Biochemist: The target is the C-terminal domain of GST-36, a probable glutathione S-transferase from Caenorhabditis elegans: NAVDCARLDMIAEVIQEFMSSSGMGKFSRVLLGMIQANKEQFFKENVLPDVEKYAPIVEKFLLENGNNGLLLGDRETWVDVFAAESFSKLIDYGSPDALDAYPHILALINRVFNHPNIKKYVSQRKATPA

The starting design is a 71-residue minibinder: SKKERIKKAFKVFKRLIEDLLKLFLFVELNEDRFESPEEAEKLKKYLKKQAENYVKIFIEAVKSIINSSSS

This is the structural model for those sequences.
């Protein structure tokens, strides 16, 4: 319905703003070597401040949806996977404790990546320190 | 060395692309789980855009490494 469509758009905009923010928006460039930087220092000084700005908003969206592991409704929408993919990079390429303060975002990540059709590929993956 | 920098960049690139392909497979096998076909299409569009972005960044990183001042 129209209310759900408007809320979905709002959620997508918050995630997109996070992904285009000054620190987080450069993170993939640092990881891929386009920007020469100490990866751990860049993450702590530039990425984590953006996490602290946007993650509380996303965490609140999850709590407001009845704490069911989804951002909206009772079925997956594209923003659930968008958020899970976006925030999982913080753990996979940043630090393992990056989302310790945001247990509902962690639950969303687990829900998306533990789907039966994805689970076998994800279980073979290890954290990359580089 | 330039060779080692390119290898490192490629390792990260490969993992980023593999993650996107796993999510693309998820969409293809689970379209009926989404609220509507439009939601599945939005995700496919996002995943394609992200793949293109990672390719672009990787190519630019390799060009920068090749053109850098090193012996």

How does it sit?

Structural biologist: Every structure and outcome here is computed, not measured. Two binder helices stretch from the target's Leu31 and Leu32, past Val81 and Phe113, to Trp78. Their connecting loop lies against target Glu76. Each step edits the best binder so far, the parent sequence.

Biochemist: What about arginine 15 to tyrosine, against target Tyr93, with leucine 43 to tryptophan, against target Trp78 and Val81?

Structural biologist: That is a poorer predicted binder, with no reliable placement. Tryptophan may be too bulky there, but either edit could be responsible.

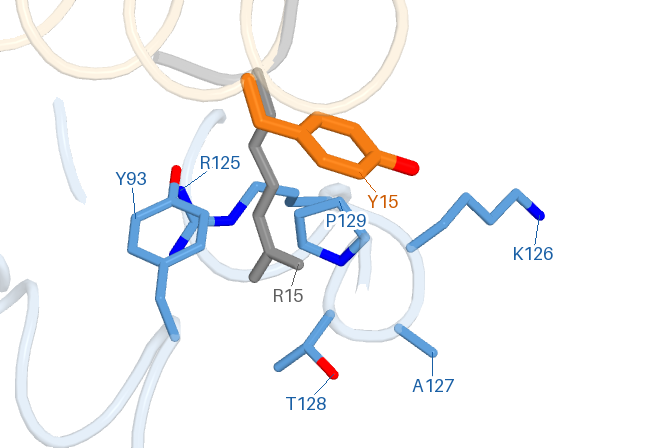
Arginine 15 (gray) to tyrosine (orange), with target residues including Tyr93 and Arg125 in blue. Here and below, any dashes link polar atoms that lie close in one sampled model; the description keeps to bonds found in a majority of the models.

Biochemist: And leucine 23 to glutamate with glutamate 35 to aspartate?

Structural biologist: Binder Leu23 touches target Val81, Glu85 and Phe113, while Glu35 shares a backbone hydrogen bond with target Glu76. The result is a far poorer predicted binder, its position uncertain. Burying a charge among hydrophobic residues, beside another acid, is probably costly.

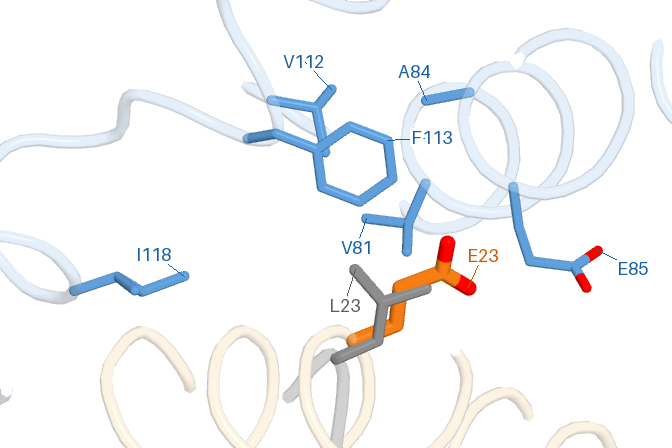
Leucine 23 to glutamate, with target Val81, Glu85 and Phe113.

Biochemist: Leucine 23 to isoleucine instead, plus arginine 5 to histidine?

Structural biologist: Binder Arg5 only grazes target Gln36. This too is a poorer predicted binder, without trustworthy contacts. Leucine's shape may matter, though that edit isn't isolated.

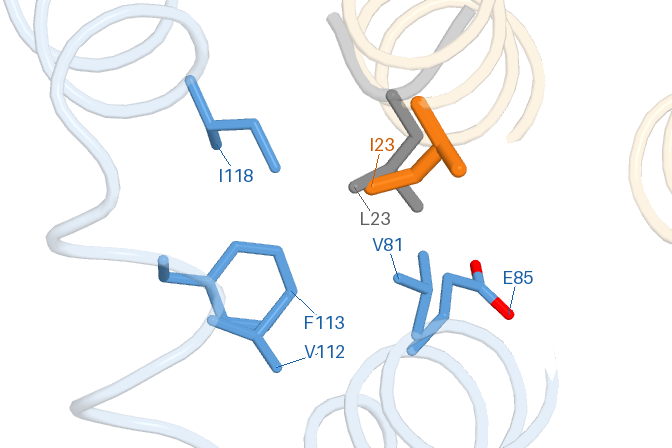
Leucine 23 to isoleucine, among target Val81, Val112 and Phe113.

Biochemist: Phenylalanine 13 to tyrosine with leucine 16 to isoleucine?

Structural biologist: Binder Phe13 brushes target Leu32, and Leu16 rests on target Leu32, Lys89 and Tyr93. The pair makes a poorer predicted binder that cannot be placed confidently. Isoleucine branches next to the backbone, which may suit this helical site less well.

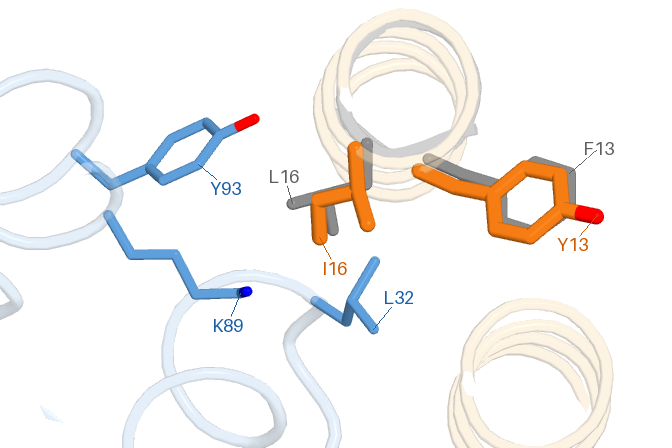
Leucine 16 to isoleucine and phenylalanine 13 to tyrosine, with target Leu32, Lys89 and Tyr93.

Biochemist: Leucine 16 to phenylalanine at that same patch, with glutamate 35 to lysine?

Structural biologist: Binder Glu35 sits near another acid, target Asp74. The edited design is a far better predicted binder and becomes the parent sequence. Phe16 meets target Ser28, Leu31, Leu32 and Tyr93. Lys35 keeps the backbone bond and forms a salt bridge with target Asp4. Broader packing and complementary charge may both help.

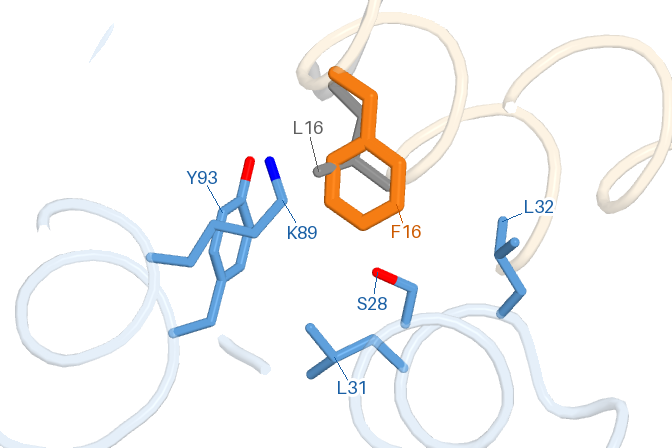
Leucine 16 to phenylalanine, with target Ser28, Leu31, Leu32 and Tyr93.

Biochemist: Alanine 9 to isoleucine and phenylalanine 34 to arginine?

Structural biologist: Binder Ala9 touches target Leu32, and Phe34 lies on target Glu76 and Thr77. This is a much poorer predicted binder. Ile9 keeps its contact, but Arg34 finds no stable partner, and binder Lys35 loses its salt bridge and backbone bond. A disturbed loop seems the likeliest cause.

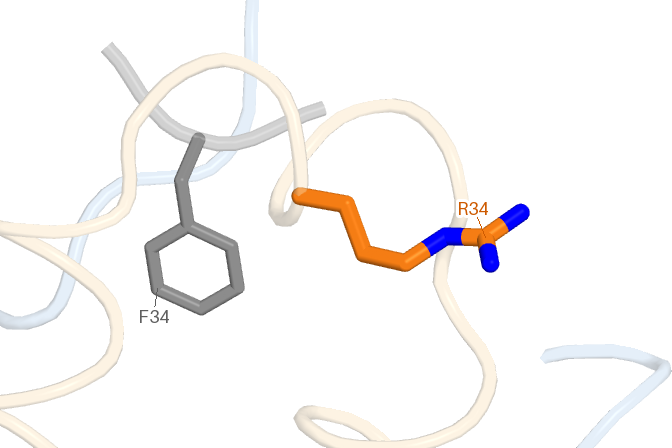
Phenylalanine 34 to arginine, with the old binder overlaid on the new pose and no target residue near enough to draw.

Biochemist: Glutamate 18 to arginine with leucine 29 to phenylalanine?

Structural biologist: Binder Glu18 hardly reaches target Arg125, and Leu29 leans on target Asn117. Predicted binding is about the same, so the parent sequence stays. Arg18 has no lasting contact and Phe29 keeps the same partner, suggesting the extra bulk adds little.

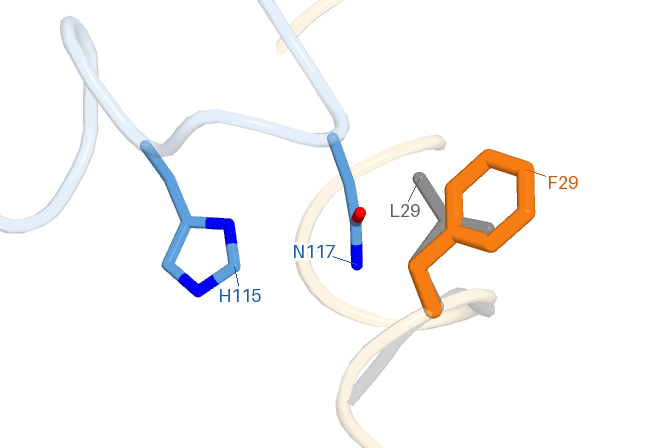
Leucine 29 to phenylalanine, beside target His115 and Asn117.

Biochemist: Valine 12 to threonine and glutamate 39 to asparagine?

Structural biologist: Binder Val12 touches target Leu31 and Leu32. Binder Glu39 touches target Thr77 and hydrogen-bonds to the backbone of target Trp78. The edits give a far poorer predicted binder. Both new residues keep those contacts, which leaves the drop largely unexplained, although binder Phe34 loses a backbone bond to target Arg75.

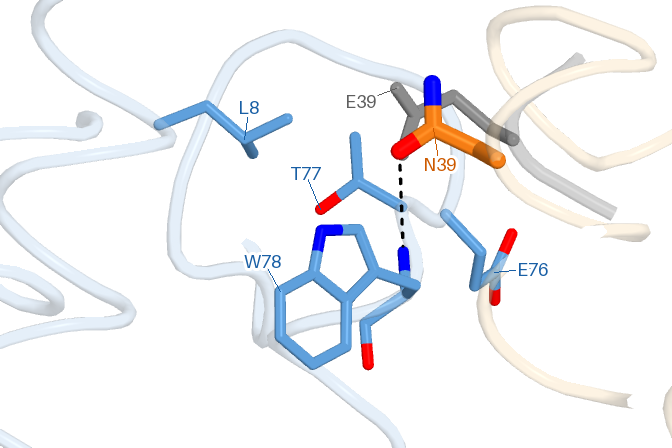
Glutamate 39 to asparagine, with target Thr77 and Trp78.

Biochemist: Tyrosine 46 to valine with glutamate 60 to arginine?

Structural biologist: Binder Tyr46 sits against target Trp78 and Phe82 and hydrogen-bonds to target Glu85, while Glu60 touches target Met34. It is a poorer predicted binder. Both positions keep their packing partners, but valine cannot make the hydrogen bond, which may explain the decline.

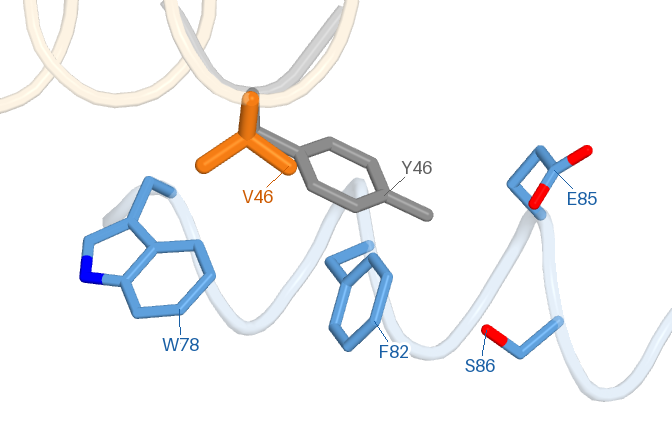
Tyrosine 46 to valine, with target Trp78, Phe82 and Glu85.

Biochemist: Phenylalanine 16 to valine and isoleucine 65 to tyrosine?

Structural biologist: Binder Phe16 covers the target's Leu31 and Leu32 patch, whose edge Ile65 only skims. Here we get a much poorer predicted binder, with no dependable pose. Valine probably cannot fill the space the ring occupies.

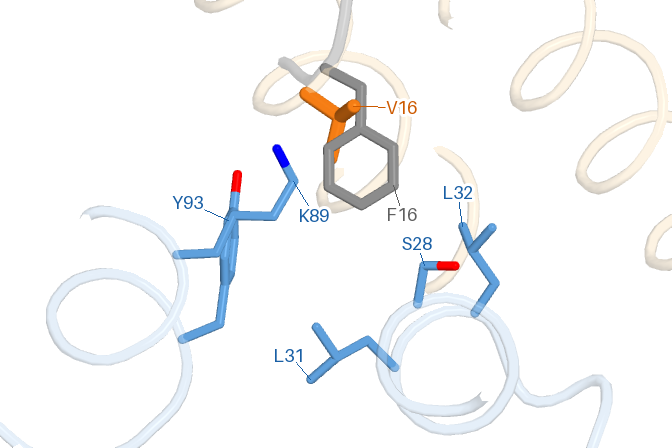
Phenylalanine 16 to valine, with target Leu31, Leu32 and Tyr93.

Biochemist: Lysine 11 to glutamate, where there is no steady contact, with valine 12 to threonine again, on those two target leucines?

Structural biologist: Predicted binding is essentially unchanged, and neither edit is kept. Glu11 stays free and Thr12 still meets both leucines. Threonine seems tolerated, which points to glutamate 39 to asparagine as the earlier problem.

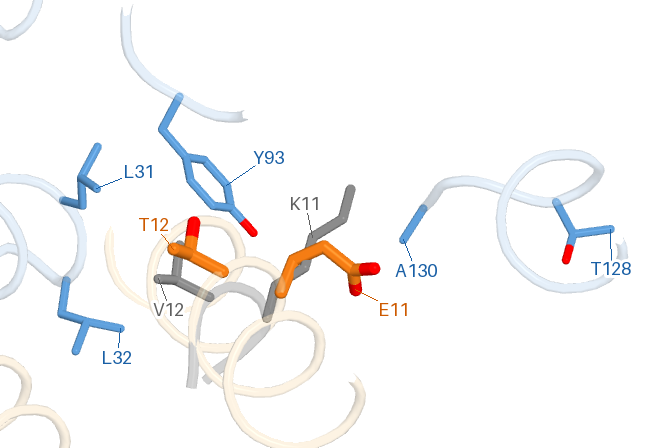
Valine 12 to threonine and lysine 11 to glutamate, with target Leu31, Leu32 and Tyr93.

Biochemist: Phenylalanine 26 to isoleucine with lysine 42 to leucine?

Structural biologist: Binder Phe26 contacts target Glu76, Val81 and Ile118, and Lys42 lies along target Trp78. This step yields a far poorer predicted binder. Ile26 merely grazes target Val112 and Phe113, and Leu42 holds no contact. Both may lack the necessary reach.

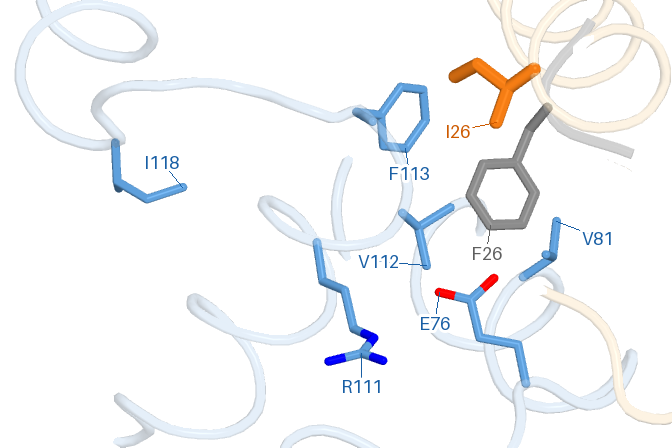
Phenylalanine 26 to isoleucine, with target Glu76, Val112, Phe113 and Ile118.

Biochemist: Alanine 9 to serine, beside target Leu32, and arginine 33 to glycine?

Structural biologist: Binder Arg33 makes backbone bonds to target Arg75 and Glu76 and a salt bridge with the latter, but sits near target Arg111. The variant is a better predicted binder and the new parent sequence. Ser9 hydrogen-bonds to the backbone of target Leu32, and Gly33 keeps the Glu76 backbone bond. The added bond or reduced repulsion may outweigh the lost salt bridge.

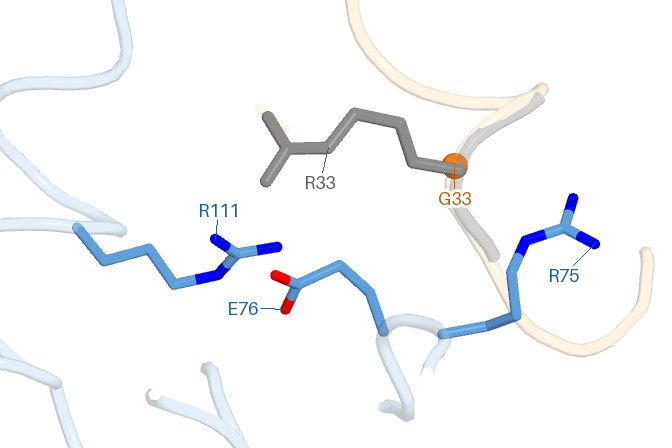
Arginine 33 to glycine, with target Arg75, Glu76 and Arg111.

Biochemist: Leucine 23 to phenylalanine and leucine 43 to phenylalanine, where both leucines touch target Val81?

Structural biologist: That is a much poorer predicted binder. Binder Phe23 loses target Phe113, and Phe43 loses target Val81. Larger residues making fewer contacts suggests crowding.

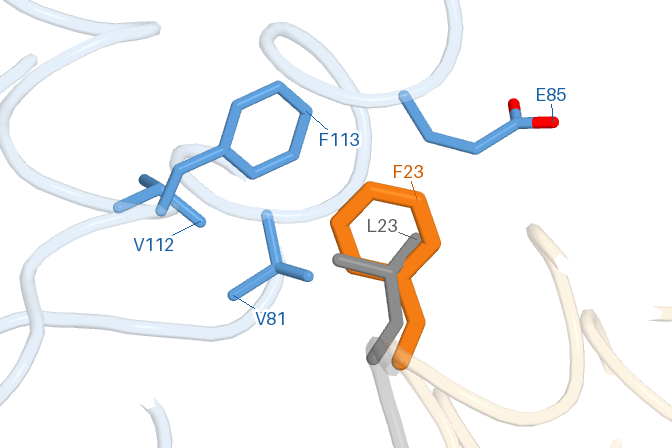
Leucine 23 to phenylalanine, with target Val81, Glu85 and Phe113.

Biochemist: Phenylalanine 26 to tyrosine with leucine 43 to alanine?

Structural biologist: Binder Phe26 now touches target Glu76, Val81, Val112, His115 and Ile118, and Leu43 meets target Trp78 and Val81. A better predicted binder results and becomes the parent sequence. Both positions keep their partners, Tyr26 adds hydrogen bonds to target Glu76 and Arg111, and binder Leu47 reaches target Val81. The hydroxyl may satisfy polar neighbours while alanine makes room.

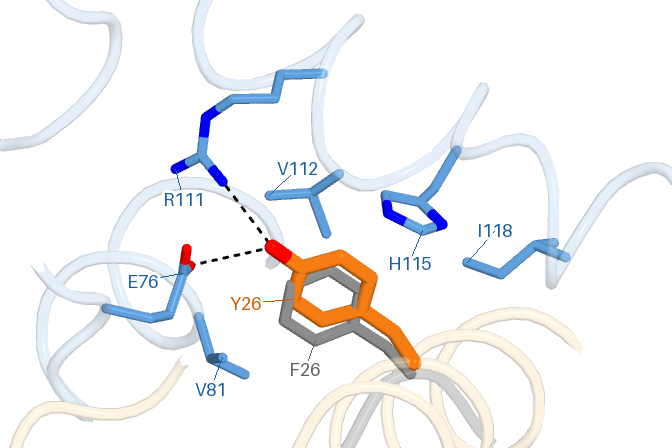
Phenylalanine 26 to tyrosine, with target Glu76, Arg111 and His115.

Biochemist: Arginine 5 to lysine, at the fringe of target Gln36, with leucine 29 to threonine, on target Asn117?

Structural biologist: It is a comparable predicted binder, so the parent sequence stands. Lys5 remains marginal, and Thr29 keeps its partner and adds a backbone hydrogen bond to it, without evident benefit.

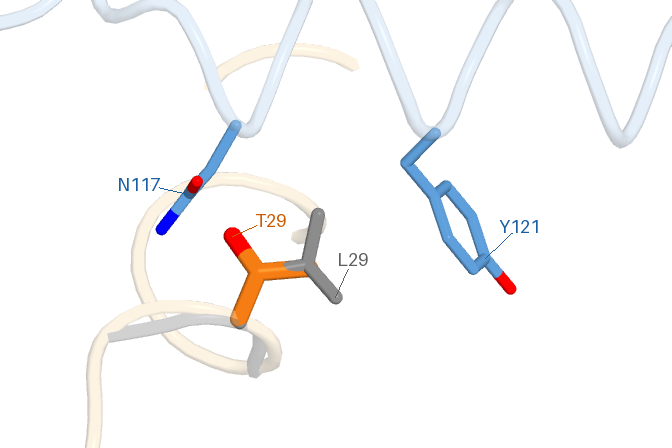
Leucine 29 to threonine, with target Asn117 and Tyr121.

Biochemist: Which design comes out best?

Structural biologist: The one carrying Ser9, Phe16, Tyr26, Gly33, Lys35 and Ala43. It is a far better predicted binder than the start, with a confidently modelled interface: SKKERIKKSFKVFKRFIEDLLKLFLYVELNEDGFKSPEEAEKAKKYLKKQAENYVKIFIEAVKSIINSSSS

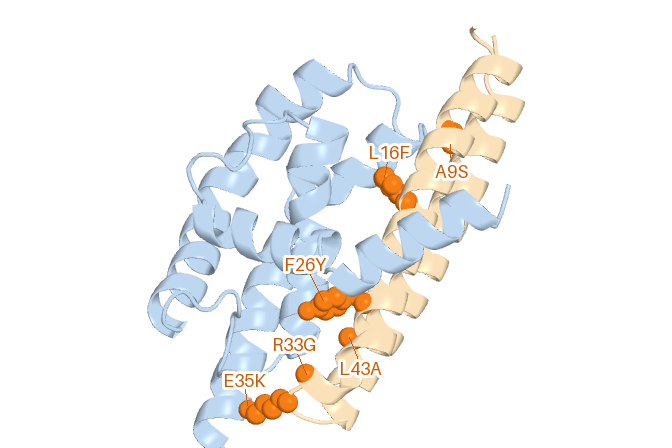
The final complex, with the target pale blue, the binder pale orange and side chains that differ from the start as orange spheres.

Biochemist: So what does this target want?

Structural biologist: The edits come in pairs, so individual preferences are inferences. The predictions favor aromatic rings at three binder positions: Phe16 on the target's leucine patch, Tyr26 bonding to target Glu76 and Arg111, and Tyr46 bonding to target Glu85. Between them, they favor leucine at 23 and a small residue at 43.

Around the binder's loop, they favor Gly33, Phe34 and Glu39, intact backbone bonds to target Glu76, and a positive Lys35 facing target Asp4. Binder Ser9 offers a small hydrogen-bond donor, while positions 11, 18 and 29 appear tolerant.

They disfavor beta-branched residues at 16, 26 and 46, an acid or a different shape at 23, large rings at 43, and edits that loosen the loop's hold on the target.